Scientist: The target is PTS sugar transporter subunit IIA from Enterococcaceae: MQQGRILKVGEQAVDKEENILIFFGENITEGLRPYSVVQSIDEPEKIELSVGDKILFGQQEYQVTYVGRLVNQNLQTIQHTSFVFSDEPQDKLTSSVYLTPAKLPDISAGMTITYC

The starting nanobody, numbered sequentially along its chain, is: EVQLVESGGGVVQPGGSLRLSCAASGFTFSDYNMHWVRQAPGKGPEWVSSIARIKSIILYADSVKGRFTISRDNSKNTLYLQMNSLRPEDTALYYCARTNDDDPLLLERGAGIDYSSQGTLVTVSS

All structures and outcomes here are computed predictions, not measurements.

What happens with I57W in the binder's CDR2 and P104L in its CDR3?

Colleague: The pair is predicted to impair binding severely. In the starting design, binder Ile57 rests against target Tyr35, and binder Pro104 against target Ile22 and Leu32. The mutant cannot be placed reliably on the target. Tryptophan adds bulk and losing proline frees the loop backbone, but neither can be singled out as the cause.

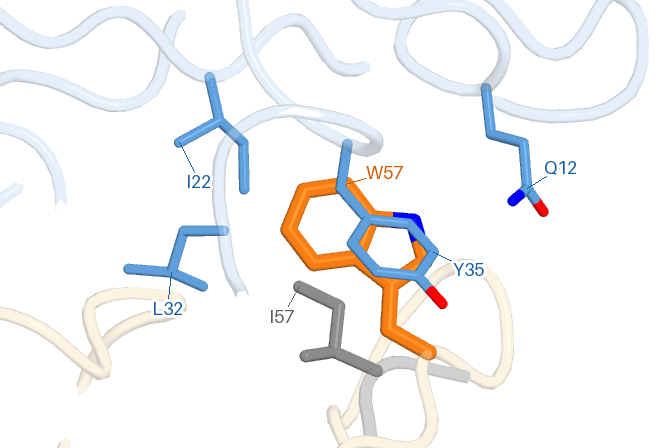
I57W near target Gln12, Ile22, Leu32 and Tyr35, with the old side chain gray, the new one orange and target residues blue. Dashes in these pictures mark polar contacts in a single prediction; the text counts only contacts that most of the models share.

Scientist: What about I57V alone?

Colleague: Predicted binding is essentially unchanged. Valine is a carbon shorter but still branched and hydrophobic, and it still meets target Tyr35. Elsewhere, binder Tyr32 and Asp102 gain hydrogen bonds to target Asp91 and the Ser95 backbone, respectively, and binder Arg53 settles against target Ile20. These bring no clear benefit, so the start remains the running best.

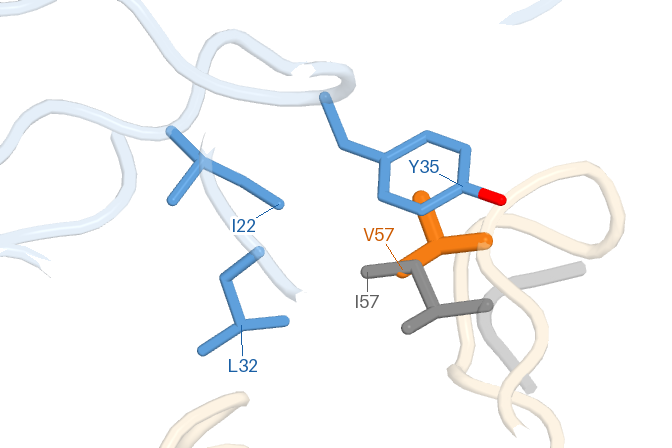
I57V beside target Ile22, Leu32 and Tyr35.

Scientist: And I57K at the same position?

Colleague: That is predicted to impair binding greatly. Where isoleucine lay against target Tyr35, there is now no dependable bound arrangement to inspect. Since this substitution stands alone, it suggests that a long, charged side chain suits the spot poorly.

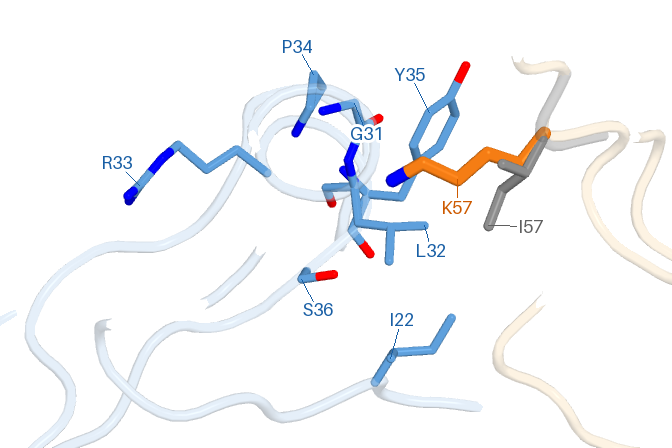
I57K laid onto the earlier pose, near target Ile22, Leu32 and Tyr35.

Scientist: How does D31K in CDR1 fare with L105V in CDR3?

Colleague: Binding is expected to stay about the same. Binder Asp31 had no consistent partner, whereas lysine forms a salt bridge with target Asp91. Valine at 105 keeps leucine's contact with target Phe24 and adds Leu32, while binder Asp102 loses its hydrogen bond to target Ser96. The gains and loss may offset each other, and neither substitution is kept.

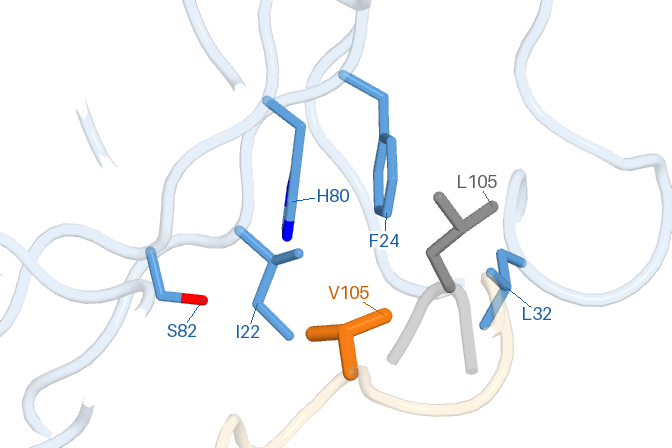
L105V among target Ile22, Phe24, Leu32 and His80, with the old binder laid onto the new pose.

Scientist: What do I57Y and the CDR3 substitution D101H do together?

Colleague: They are predicted to impair binding. They replace the isoleucine against target Tyr35 and an aspartate that hydrogen-bonds to target Thr94. The mutant's placement is too uncertain to show what either new ring does, or which matters more.

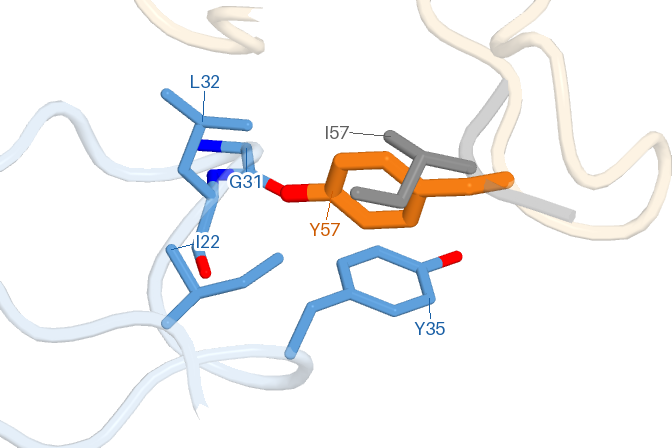
I57Y laid onto the earlier pose, beside target Ile22, Gly31, Leu32 and Tyr35.

Scientist: How about R53T with I57P, both in CDR2?

Colleague: The prediction is a large impairment of binding. Binder Arg53 only grazed target Gln90 and Leu93, while Ile57 supplied the contact with target Tyr35. No trustworthy complex emerges for the mutant. Proline may distort CDR2 by restricting its backbone, though the loss of arginine could also contribute.

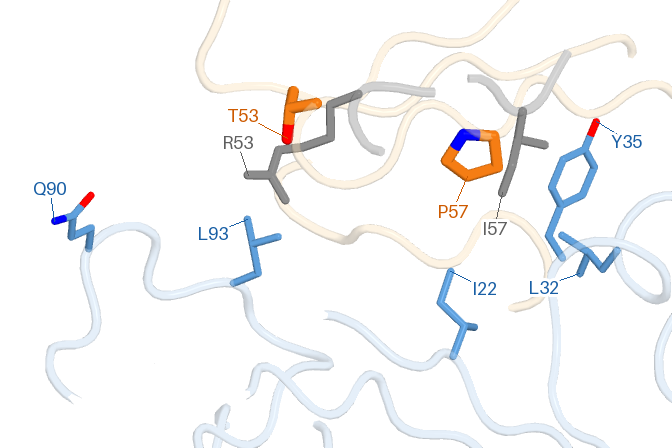
I57P and R53T with target Ile22, Leu32, Tyr35, Gln90 and Leu93.

Scientist: What follows from K55G in CDR2 plus P104Y?

Colleague: This mutant is predicted to impair binding sharply. Binder Lys55 made only marginal contact with target Glu18, whereas Pro104 sat against hydrophobic target Ile22 and Leu32. Tyrosine might crowd that surface and glycine might loosen CDR2, but without a reliable bound structure both ideas are conjecture.

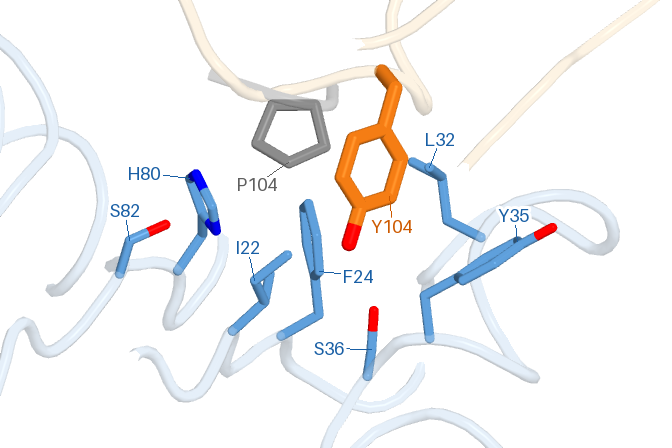
P104Y laid onto the earlier pose, among target Ile22, Phe24, Leu32, Tyr35 and His80.

Scientist: And K55L with I58K, also in CDR2?

Colleague: Together they are predicted to improve binding greatly. Lys55 hardly reached target Glu18, but Leu55 makes a backbone hydrogen bond with it and lies against target Glu18, Ile20 and Ile22. At binder position 58, a faint contact with target Tyr35 becomes a backbone hydrogen bond. Leucine plausibly suits the target's strand isoleucines better than a charged lysine, although the credit cannot be divided. Both substitutions enter the running best.

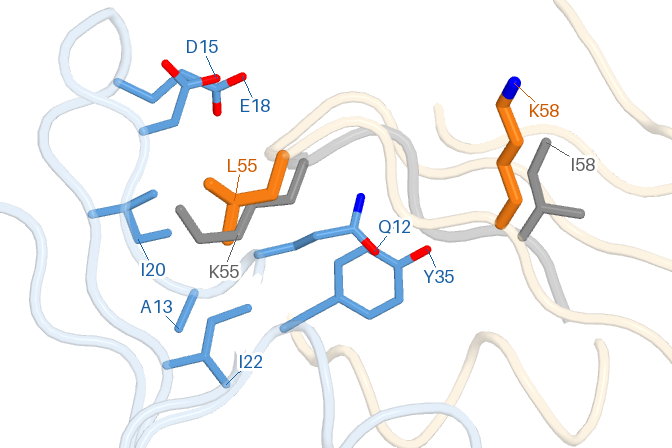
K55L and I58K with target Glu18, Ile20, Ile22 and Tyr35.

Scientist: On that background, what does the neighbouring I54Y do?

Colleague: It is predicted to improve binding further. Isoleucine met only target Ile20, while tyrosine spans Ile20 and Ile22. Binder Lys58 loses its backbone hydrogen bond to target Tyr35, so broader coverage of the hydrophobic strand seems to outweigh that bond. Tyr54 is carried forward.

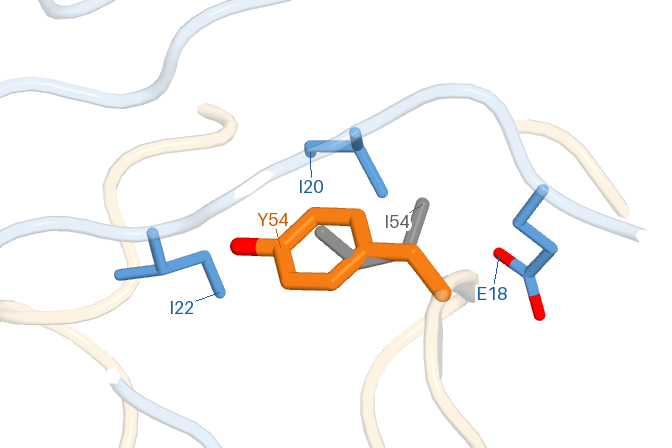
I54Y beside target Glu18, Ile20 and Ile22.

Scientist: What about D101S and P104L in CDR3?

Colleague: Predicted binding is heavily impaired. In the running best, Asp101 touches and hydrogen-bonds to target Thr94, but serine finds no stable partner. Pro104 nestles against target Ile22, Phe24 and His80, of which leucine retains only Ile22.

The effects spread, too. Binder Tyr54 loses target Ile22, and binder Asp103 loses its hydrogen bond to target His80 and its packing against Ser95. New hydrogen bonds from binder Asp102 to target Thr94 do not compensate. Proline may hold CDR3 in a shape that fits, though D101S could share the blame.

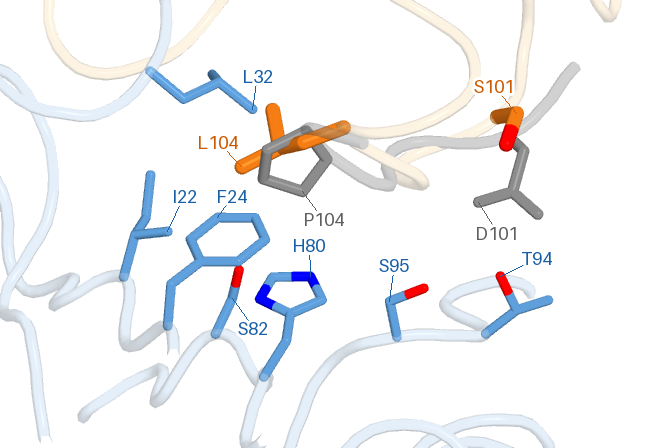
P104L and D101S with target Ile22, Phe24, His80, Thr94 and Ser95.

Scientist: How does the mutant with Y54E and L105F compare?

Colleague: It is predicted to impair binding substantially. Glutamate at 54 keeps target Ile20 but loses Ile22, and phenylalanine at 105 meets the same target residues as leucine, Phe24 and Ile78. Binder Asp102 gains hydrogen bonds to target Ser96 and the Thr94 backbone, without rescuing the mutant. A charge beside the hydrophobic strand may be costly, as may extra bulk at 105. The running best stands.

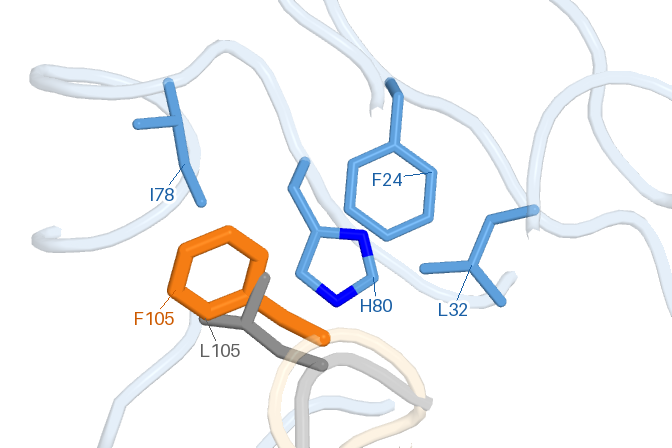
L105F near target Phe24, Leu32, Ile78 and His80.

Scientist: And S56G in CDR2 combined with L105T?

Colleague: These are predicted to improve binding, and both join the running best. Glycine, like serine before it, only brushes target Glu18 and Tyr35. Threonine keeps target Phe24 but gives up Ile78, so the contacts do not explain the gain. Glycine may ease the CDR2 turn, or a smaller residue may sit more comfortably at 105.

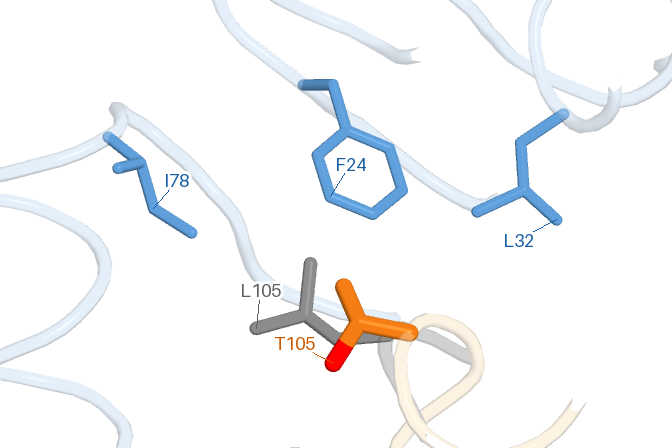
L105T near target Phe24, Leu32 and Ile78.

Scientist: What is the effect of K58Y by itself?

Colleague: Binding is predicted to be severely impaired. Binder Lys58 has only a glancing contact with target Tyr35 in the running best, yet the tyrosine mutant has no convincing placement. So slight a contact does not account for the loss, and lysine stays.

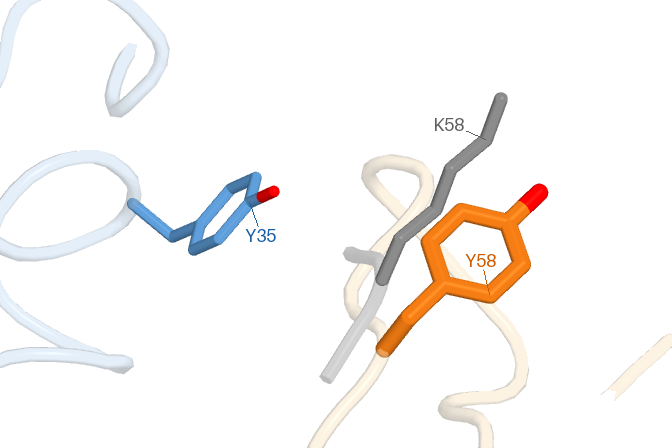
K58Y beside target Tyr35.

Scientist: How about I57L with D101G?

Colleague: That combination is predicted to impair binding. Leucine keeps isoleucine's contact with target Tyr35 and adds Leu32. Binder Asp101 by now only skims target Thr94, and glycine makes no lasting contact. Glycine could make CDR3 too flexible, or leucine's different branching could fit less well despite the added contact. Neither is kept.

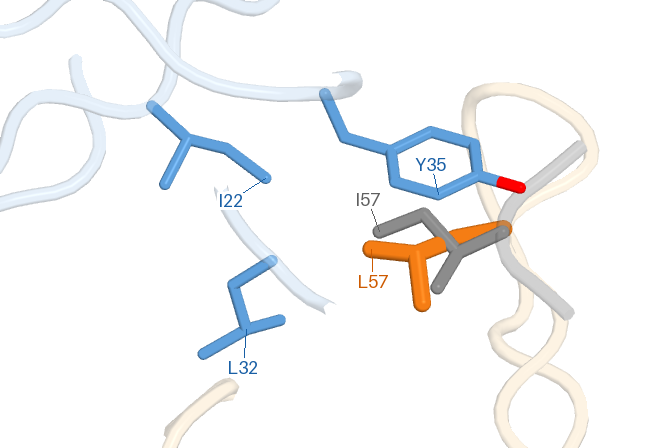
I57L beside target Ile22, Leu32 and Tyr35.

Scientist: What does E108D in CDR3 do?

Colleague: It is predicted to impair binding. Binder Glu108 both rests against target Thr29 and hydrogen-bonds to it, whereas aspartate holds no steady contact. The charge is the same and the side chain is one methylene shorter, so reach is probably what matters. Glutamate stays.

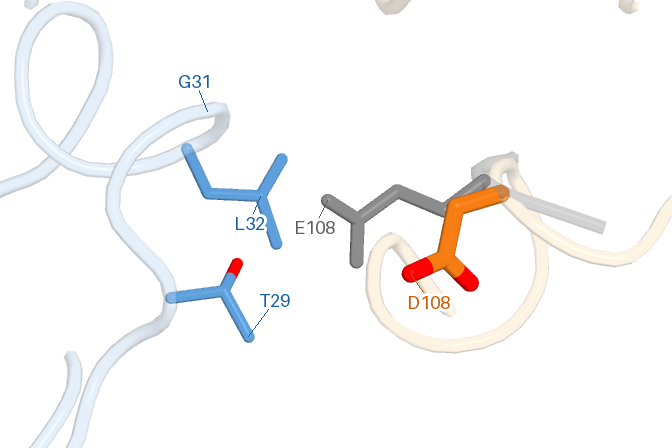
E108D near target Thr29, Gly31 and Leu32.

Scientist: Which design is best overall?

Colleague: The one carrying I54Y, K55L, S56G, I58K and L105T. These are predicted to improve binding greatly over the start, and the interface is modelled with confidence. Its sequence is: EVQLVESGGGVVQPGGSLRLSCAASGFTFSDYNMHWVRQAPGKGPEWVSSIARYLGIKLYADSVKGRFTISRDNSKNTLYLQMNSLRPEDTALYYCARTNDDDPTLLERGAGIDYSSQGTLVTVSS

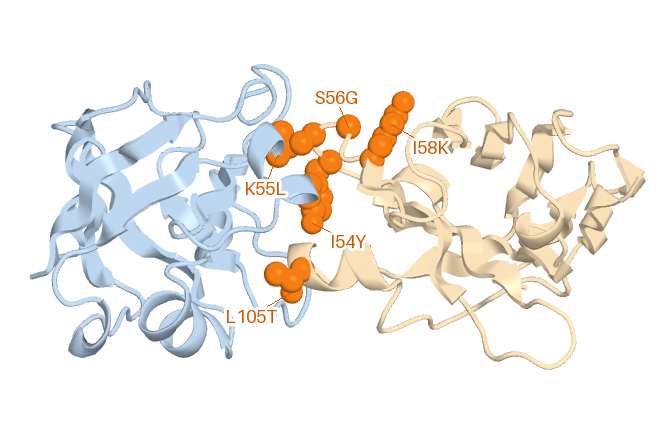
The whole final complex, with the target pale blue, the binder pale orange and side chains that differ from the start as orange spheres.

Scientist: So what does this target want from a binder?

Colleague: The predictions favor hydrophobic coverage of its strand and helix residues. In CDR2, that means aromatic Tyr54 and aliphatic Leu55 over target Ile20 and Ile22, with a compact isoleucine or valine at 57 against target Tyr35. Gly56 and Lys58 accompany these with little direct contact. In CDR3, they favor Pro104 against target Ile22, Phe24, Leu32 and His80, a modest side chain such as Thr105 on target Phe24, and glutamate's reach from 108 to target Thr29. Binder Leu59 covers target Gly31 and Leu32, and binder Asp102 and Asp103 meet target Leu93 and Ser95, though no mutant tests those positions.

Single substitutions argue against lysine at 57, tyrosine at 58 and aspartate at 108. Paired ones warn, less conclusively, against aromatics or proline at 57, glutamate at 54, phenylalanine at 105, and replacing Asp101 or Pro104.